Biochemist: This site on an OB-fold putative lipoprotein from Xanthomonadaceae sets greasy strand residues right beside charged and polar ones. How does an 85-residue helical minibinder cover the first kind while accommodating the second?

The target is: MSPISTLLILAAAAHAQPPLAVDSTVLLAAYTRDADAADRRYMGQRLRVTGVVAEEPALYRRSPLLALEGTGIHDRPVAVLDPARKEELAGLRTGQQVTLDCLGNGHVSSTPMLKNCTLVHTAP

The starting binder is: DAEEVDAKLAVLLYRLRMWIKSGDEDKGVEKFAEAMEKQVSKAETEEELEVIREHVEAAMALLTEGNKGRLLRLYEEALERKARQ

Predicted structure:
């Protein structure tokens, strides 16, 4: 194929790809099955994560955090949010569906972590 | 960097609280200490070490006296290993 096609592919890859959309439960399942493979796919990537709030946000920290429903209290994906946006999190309640733009941040004991998250939208 | 260390330890502190809530404080300390030791080993700046220290202190504040002592000893040992790197 032509050199022009190669240049266009490189330019498109460098110019901002849309974030990878994933449900928090799908993300959890991937880490549970094979955390190393999940890290290769998700760590450091821009992710658009949809999940259900498992506990109201913890706003007292340097960076607020939000736990999303998983399979139980010990298997909740946790999103650490952009500290500049903590006010957007006030009023989120357990059971509310949210969509977040995050970076993947690996896992602890095969349960995924997310960082630099910002709130995209909410739905009851 | 220090923000990445902070984000990771914030999650670990949250999970320690969940282990305590479920009646498994010893398990929570084990998991927190394992992750804390890794962060100390990988730290490249004094700011990162300061963030780690802050989270260890916050974790100790949640623990029974026995587990406070255990976590403190593990933290001090991790710092000693770091100094030998």
């Amino acid at each position: 194929m032509s050199p022009i096609s190669t240049l266009l592919i490189l330019a498109a890859a460098a110019h901002a790809q849309p974030p990878l959309a994933v449900d928090s439960t799908v993300l959890l399942a991937a880490y549970t099955r094979d955390a190393d493979a999940a890290d290769r796919r998700y760590m450091g990537q821009r992710l658009r994560v949809t999940g259900v709030v498992a506990e109201e946000p913890a706003l007292y920290r340097r960076s607020p955090l939000l736990a999303l429903e998983g399979t139980g209290i010990h298997d909740r994906p946790v999103a650490v949010l952009d500290p500049a946006r903590k006010e957007e999190l006030a009023g989120l309640r357990t059971g509310q569906q949210v969509t977040l733009d995050c970076l993947g941040n690996g896992h602890v004991s095969s349960t995924p972590m997310l960082k630099n998250c910002t709130l995209v939208h909410t739905a009851p | 960097d220090a923000e990445e260390v902070d984000a990771k330890l914030a999650v670990l502190l949250y999970r320690l609280r969940m282990w305590i809530k479920s009646g498994d404080e010893d398990k929570g300390v084990e998991k927190f200490a394992e992750a804390m030791e890794k962060q100390v080993s990988k730290a490249e700046t004094e700011e990162e070490l300061e963030v780690i220290r802050e989270h260890v202190e916050a974790a100790m504040a949640l623990l029974t006296e026995g587990n406070k002592g255990r976590l403190l000893r593990l933290y001090e040992e991790a710092l000693e290993r770091k100094a030998r790197q």

Structural biologist: Mainly with its first helix, which lies against the strands and reaches the neighbouring loops. Every structure and effect here comes from computational prediction, not measurement. Each variant builds on the running best, initially the starting binder, and its swaps stay only if it ranks higher.

Biochemist: Would binder Tyr14 to Phe make a stronger or weaker candidate?

Structural biologist: Far weaker, the prediction says. On helix 1, Tyr14 hydrogen-bonds to target Glu55 and Arg76 and rests on Leu65, Ala67 and Val78. Phe lacks the hydroxyl, loses both bonds and touches only Glu55 and Ala67, so that hydroxyl probably helps seat the ring.

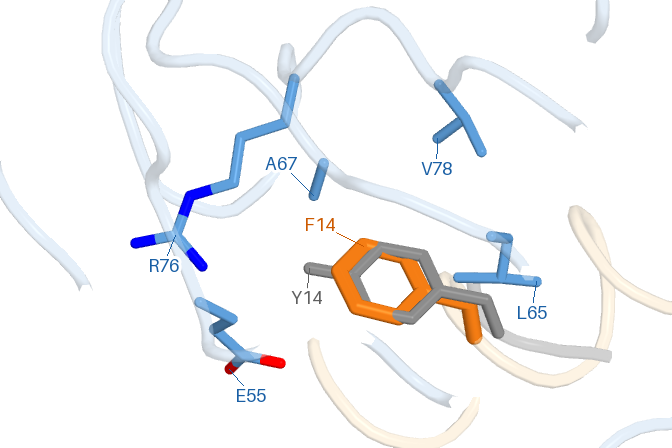
Tyr14 to Phe near target Glu55, Leu65, Ala67, Arg76 and Val78, with the old side chain gray, the new one orange and target residues blue. These views use one predicted model apiece and draw its polar contacts as dashes; the text follows the consensus of the predictions, so the two can differ.

Biochemist: Briefly, how does Tyr14 to Arg, with Lys31 to Arg, change binding?

Structural biologist: It erodes predicted binding. Arg14 forms a salt bridge with target Glu55, but gives up the ring's hydrophobic contacts and sits near the similarly charged Arg76. On helix 2, position 31 loses its hydrogen bond to target Ser109, and the binder shifts. Either swap could contribute.

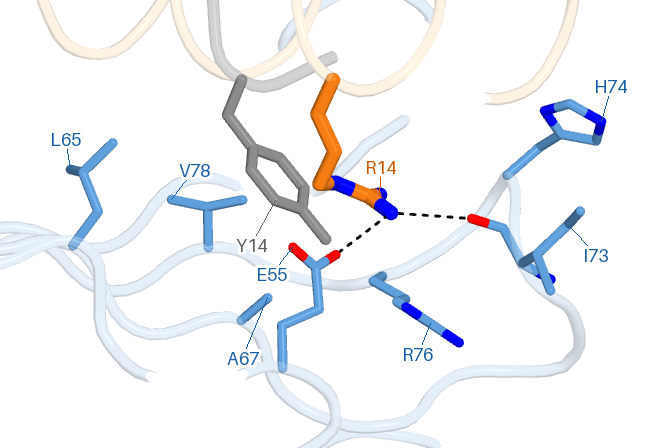
Tyr14 to Arg, with target Glu55, Leu65, Ala67 and Arg76.

Biochemist: True or false: Arg15 to Phe with Trp19 to Ser weakens the binder.

Structural biologist: True, it is predicted to weaken. Arg15, on helix 1, hydrogen-bonds to the target backbone at Arg76, Val108 and Thr111; Phe instead leans on Val78 and Thr111. A turn along, little Ser19 hardly reaches target His74, which Trp lies against.

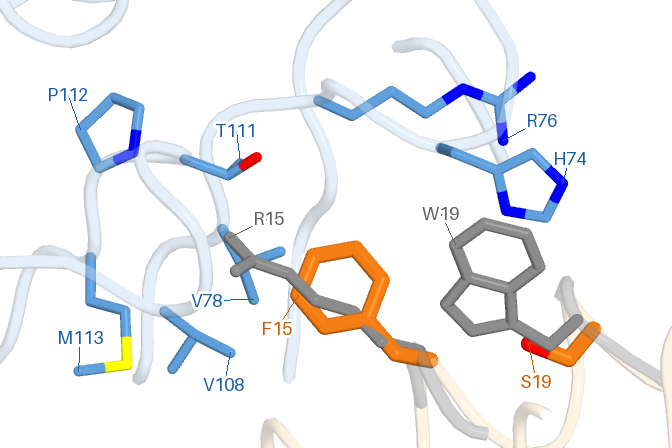
Arg15 to Phe and Trp19 to Ser, with target His74, Arg76, Val78 and Thr111.

Biochemist: Is a variant with Ala10 to Ile, Val11 to Leu, Arg17 to Met and Met18 to Leu predicted to bind better?

Structural biologist: No, predicted far worse. Originally Val11 sits against target Val78 and Met113, and Met18 against target Ile73, while binder positions 10 and 17 are peripheral. The variant cannot be placed reliably on the target, so no new contacts explain the loss.

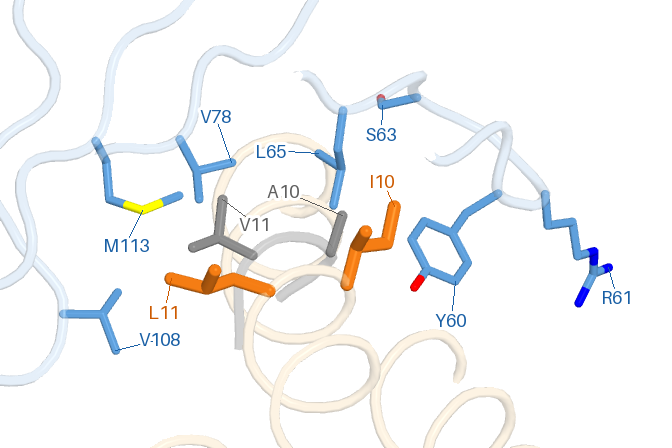
Val11 to Leu and Ala10 to Ile, with target Arg61, Leu65, Val78 and Met113.

Biochemist: Is Ala7 to Trp with Arg15 to Thr worse at binding than the running best?

Structural biologist: Yes, worse as modelled. Position 7, early in helix 1, trades target Val80 for Asn105, and Thr15 has no lasting contact to replace arginine's hydrogen bonds. Binder Lys21 gains a salt bridge to target Glu55, but binder Glu4 loses one to target Lys115.

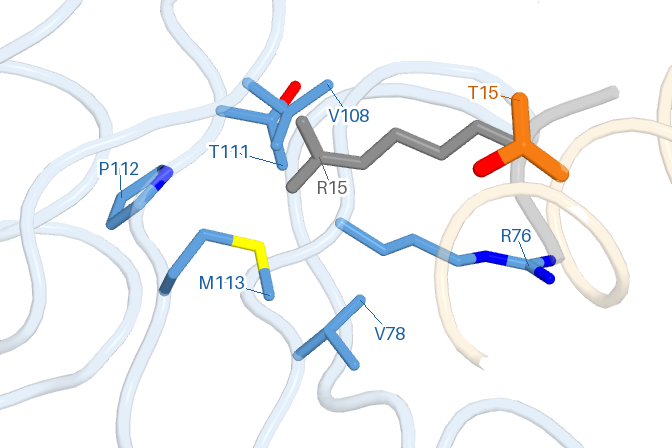
Arg15 to Thr, with target Arg76, Val108 and Thr111.

Biochemist: Is Trp19 to Thr something I'd regret ordering?

Structural biologist: Probably; predicted binding gets much worse. Both side chains touch target His74, and binder Arg17 even gains a salt bridge to target Glu55, so the contacts don't explain the drop. Perhaps the broad indole covers the histidine in a way threonine cannot.

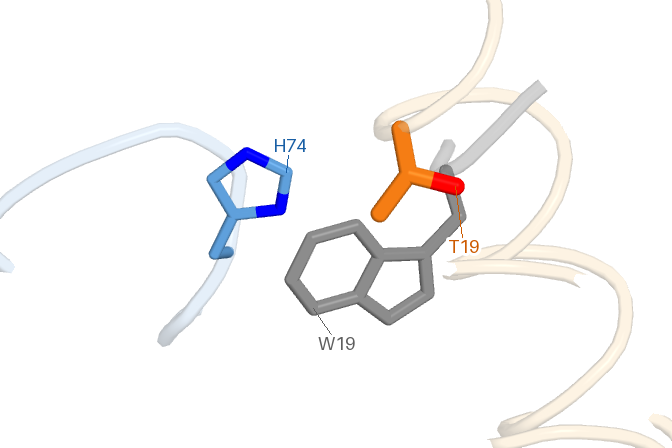
Trp19 to Thr beside target His74.

Biochemist: Would Ala7 to Arg, Lys8 to Asn, Arg15 to His and Met18 to His make a stronger or weaker candidate?

Structural biologist: Neither; predicted binding is equivalent, so the starting binder stays. Arg7 keeps target Val80, adds Met113 and bonds to the Asn105 backbone, while Asn8 remains marginal. His15 trades arginine's backbone bonds for a hydrogen bond to target His74, and His18 bonds to target Glu55 while keeping Ile73. Gains and losses may cancel.

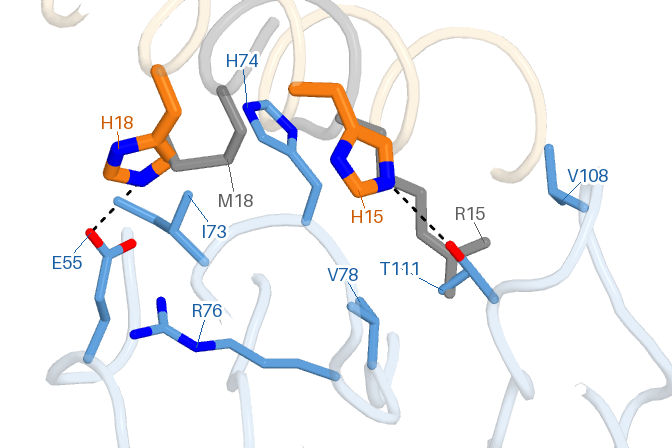
Arg15 to His and Met18 to His, with target Glu55, Ile73, His74 and Thr111.

Biochemist: What does Arg15 to Ile alone do to binding?

Structural biologist: It boosts predicted binding and becomes the running best. Ile gives up the backbone bonds but stays against target Thr111. Binder Tyr14 and Arg17 now meet target Tyr60, and target Glu55 pairs with binder Lys21 instead of Tyr14. The benefit may come from how the whole helix settles.

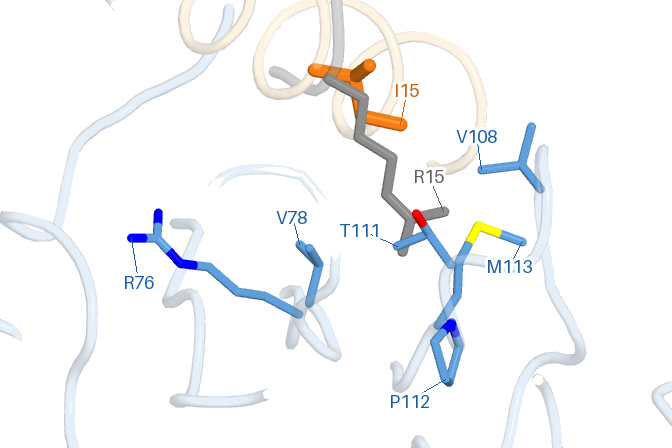
Arg15 to Ile, with target Arg76, Val108 and Thr111.

Biochemist: True or false: Leu13 to Gln with Met18 to Trp weakens binding.

Structural biologist: True, and greatly, in the prediction. Position 13 loses an already faint contact. Met18 rests on target Glu55 and Ile73; Trp bonds to Glu55 and spreads across Ile73, His74, Arg76 and Val78. Binder Tyr14 meanwhile loses target Tyr60 and its bond to Arg76, suggesting that the indole disturbs its neighbour.

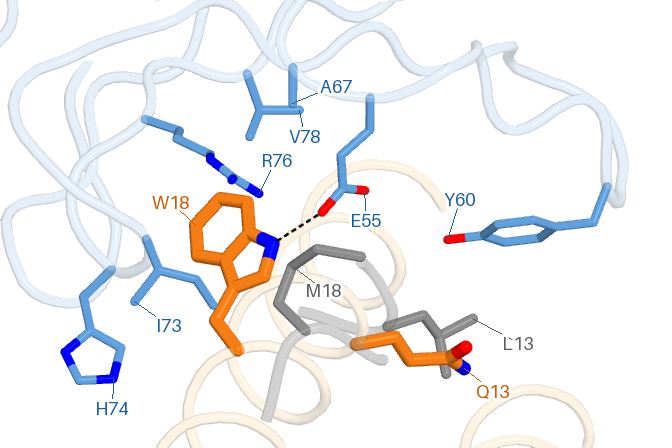
Met18 to Trp and Leu13 to Gln, with target Glu55, Tyr60, Ile73 and Arg76.

Biochemist: Is Asp6 to Ile with Arg17 to Val predicted to be the better binder?

Structural biologist: Yes, predicted better, and both swaps join Ile15 in the running best. The contacts offer little explanation: position 6 only grazes target Ser63 either way, and position 17 stays on target Tyr60. Valine may suit that aromatic surface because it has less flexibility to lose than arginine, but neither swap is isolated.

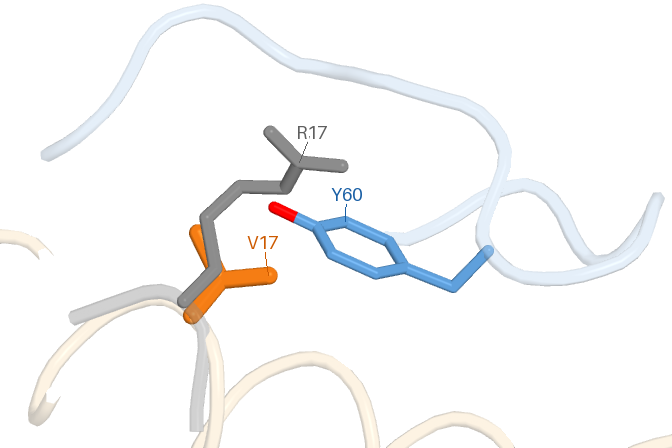
Arg17 to Val beside target Tyr60.

Biochemist: Is Met18 to Gln worse at binding than the running best?

Structural biologist: Yes, computed to be worse. Gln keeps target Ile73 and turns the contact with Glu55 into a hydrogen bond. That bond may not repay the cost of stripping water from an amide, a cost methionine largely avoids.

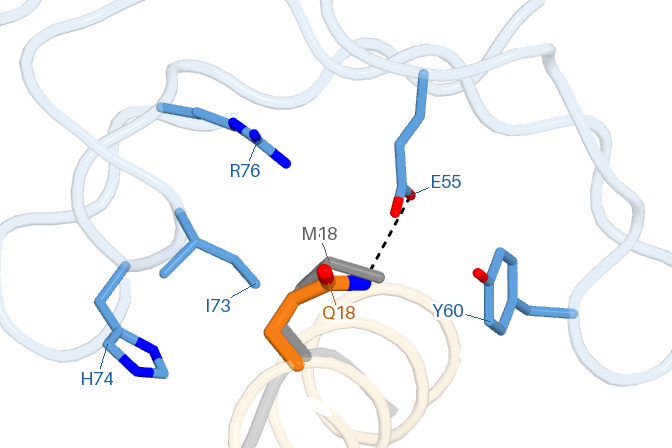
Met18 to Gln, with target Glu55 and Ile73.

Biochemist: Would I regret ordering Glu4 to Trp, Ile15 to Gln, Val17 to Tyr and Met18 to Gln together?

Structural biologist: Probably; expected binding falls sharply. Trp4 gains contact with target Gly104, Asn105 and Lys115, and position 15 is marginal either way. But Tyr17 only skims target Tyr60, and Gln18, though bonded to target Glu55, leaves Ile73. Thinner hydrophobic contact is a plausible cause.

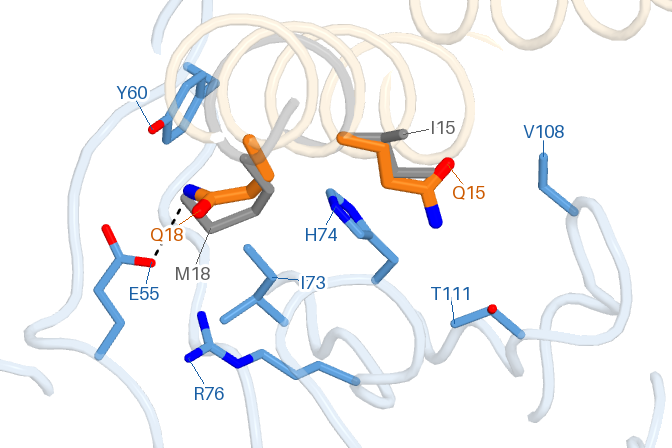
Met18 to Gln and Ile15 to Gln, with target Glu55, Ile73, Val108 and Thr111.

Biochemist: Would Ala7 to Gln with Tyr14 to Trp be stronger or weaker?

Structural biologist: Much weaker, by prediction. Gln7 keeps target Val80. Trp14 retains tyrosine's hydrophobic partners but hydrogen-bonds to target Glu55 instead of Arg76, and binder Lys21 loses its salt bridge. The larger ring may upset that polar arrangement, though Gln7 could share the blame.

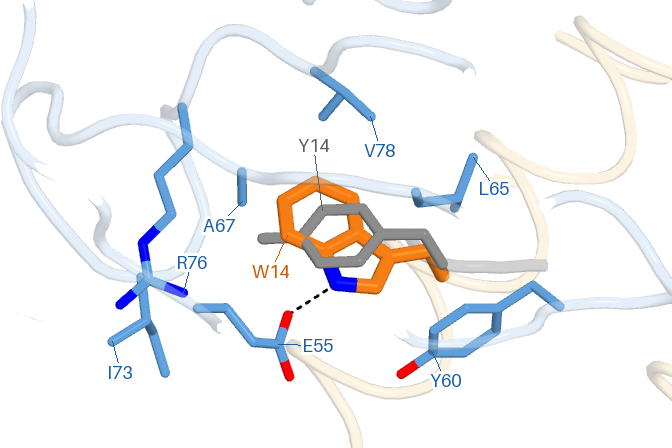
Tyr14 to Trp, with target Glu55, Tyr60, Leu65 and Arg76.

Biochemist: How do Glu4 to Leu, Val11 to Leu, Met18 to Trp and Ala35 to Ile change binding?

Structural biologist: They severely erode predicted binding. In the running best, Glu4 and helix 2's Ala35 sit at the fringe, while Val11 meets target Val78 and Met113, and Met18 meets target Glu55 and Ile73. No trustworthy arrangement emerges for the variant, so crowding by larger side chains is only a guess.

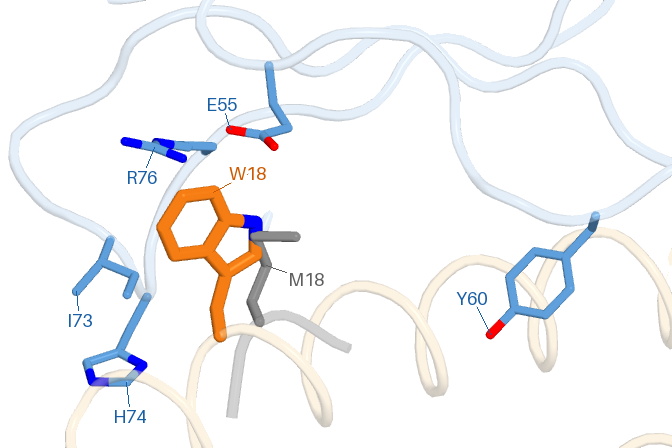
Met18 to Trp, with target Glu55, Ile73, His74 and Arg76.

Biochemist: True or false: Tyr14 to Arg, Lys21 to Leu, Ser22 to Asn and Ala58 to Leu weaken the binder.

Structural biologist: True, it is modelled as far weaker. Arg14 exchanges tyrosine's many contacts for a salt bridge to target Glu55, which position 21 no longer holds. Asn22 loses serine's hydrogen bond to target His74, and Leu58, on helix 3, merely brushes target Tyr60 and Arg61.

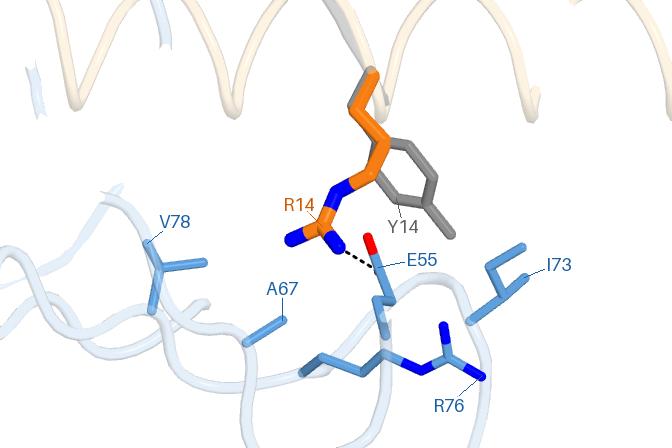
Tyr14 to Arg, with the old binder laid onto the new pose, near target Glu55, Ala67, Arg76 and Val78.

Biochemist: Is Met18 to Gln with His55 to Asn predicted to bind better?

Structural biologist: No, predicted worse. On helix 3, binder His55 lies against target Arg61, and Asn hydrogen-bonds to it instead. Gln18 keeps target Ile73 but not Glu55. Since Gln18 alone also ranks worse, the loss need not come from Asn55.

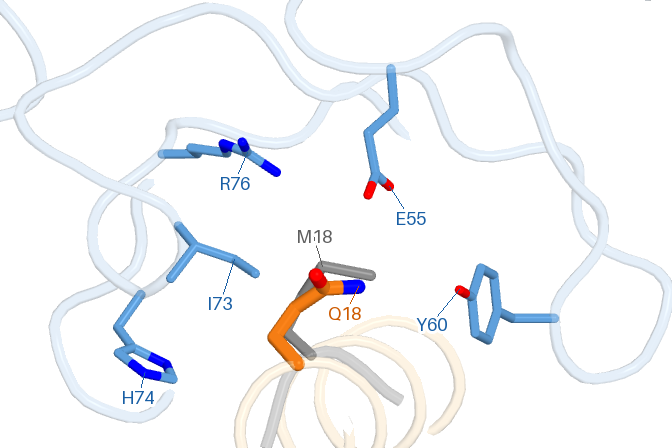
Met18 to Gln, with target Glu55, Tyr60 and Ile73.

Biochemist: Is Met18 to Trp with His55 to Asp worse than the running best?

Structural biologist: Yes, predicted binding is worse. Binder Asp55 makes a salt bridge with target Arg61, while position 18 moves from target Glu55 and Ile73 to His74, Arg76 and Val78. Binder Tyr14 again loses its bond to Arg76, which fits the idea that Trp18 intrudes.

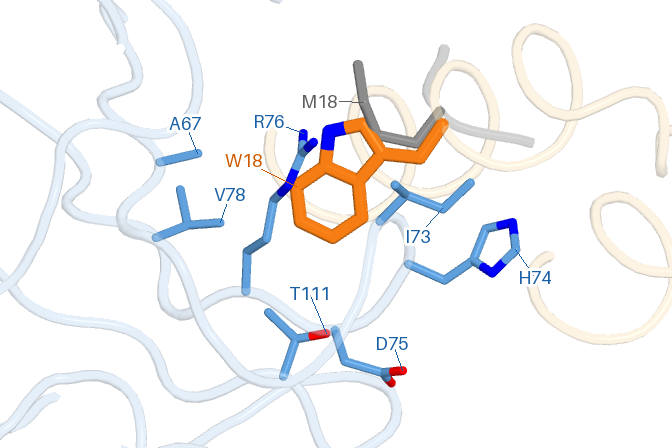
Met18 to Trp, with target Ile73, His74, Arg76 and Val78.

Biochemist: Would I regret ordering Ile6 to Asp, Lys8 to Arg, Leu12 to Gly and Ser22 to Thr?

Structural biologist: No, predicted binding improves, and all four enter the running best. Asp6 forms a salt bridge with target Arg61 and a hydrogen bond with Ser63. Arg8 keeps target Met113, bonds to the Asn105 backbone and covers Val108, which binder position 12 largely vacates. Thr22 preserves the bond to target His74 and nestles against it and Ile73, probably helped by its extra methyl. No single swap can take the credit.

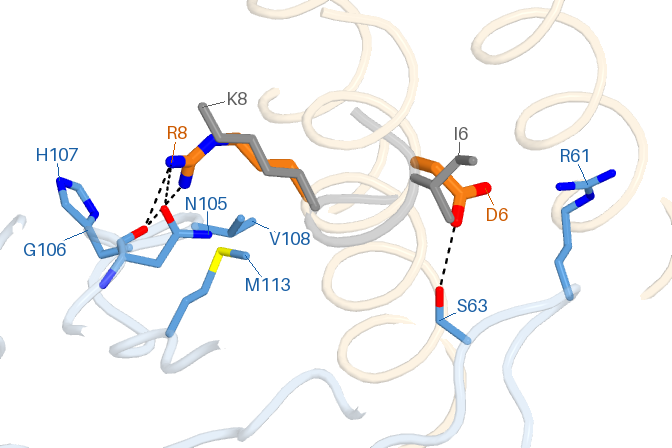
Lys8 to Arg and Ile6 to Asp, with target Arg61, Ser63, Asn105, Val108 and Met113.

Biochemist: Would Ile15 to Tyr with Thr22 to Leu be a stronger or weaker candidate?

Structural biologist: Far weaker, as computed. Ile15 here touches target Val108; Tyr adds Val78, Thr111 and a bond to the Arg76 backbone. Leu22 keeps target Ile73 but loses His74, having no hydroxyl to offer it. That loss, or bulk at binder position 15, may outweigh the added contacts.

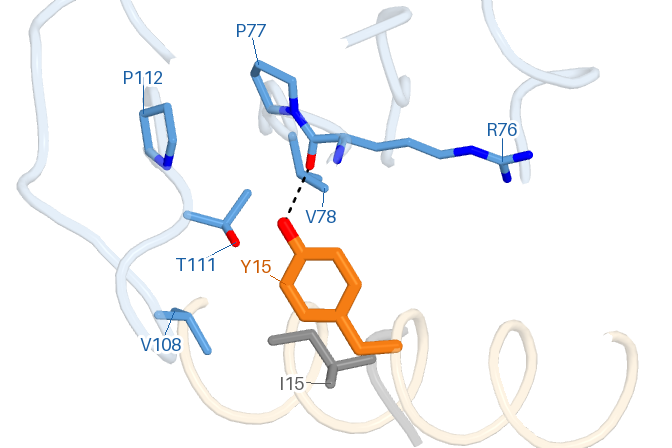
Ile15 to Tyr, with target Arg76, Val78, Val108 and Thr111.

Biochemist: Which design ranks highest overall?

Structural biologist: The one carrying Arg8, Gly12, Ile15, Val17 and Thr22, with position 6 back at its starting Asp. It is predicted to bind far better than the start, with a confidently modelled interface.

Its sequence is: DAEEVDARLAVGLYILVMWIKTGDEDKGVEKFAEAMEKQVSKAETEEELEVIREHVEAAMALLTEGNKGRLLRLYEEALERKARQ

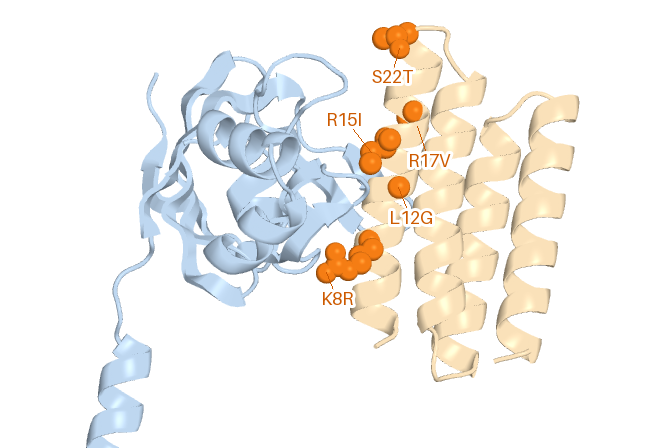
The whole final complex, with the target pale blue, the binder pale orange and side chains that differ from the start as orange spheres.

Biochemist: So what does this target want from a binder?

Structural biologist: The predictions favor a helix with a closely fitted, mostly hydrophobic centre. Single swaps give the clearest support: Tyr14, with its ring on the target's strands and its hydroxyl at target Arg76; flexible, nonpolar Met18 against target Ile73; broad Trp19 against target His74; and Ile rather than Arg at 15, near target Val108. Compact Ala7, Val11 and Val17 complete that face, meeting target Val80, Met113 and Tyr60 respectively.

Around it they favor polar partners, though on less direct evidence: binder Glu4 and Asp6 for target Lys115 and Arg61, binder Arg8 for the backbone of target Asn105, binder Lys21 for target Glu55, and a small hydroxyl side chain at 22 for target His74. Helix 3 adds Glu54, His55 and Ala58 around target Arg61.

They disfavor replacing Tyr14, shrinking Trp19, and putting Gln or Trp at 18. Leu at 11 is suspect too, although it appears only alongside other swaps. An added hydrogen bond or a larger contact patch often accompanies weaker predicted binding here, so weigh each against what its neighbours lose.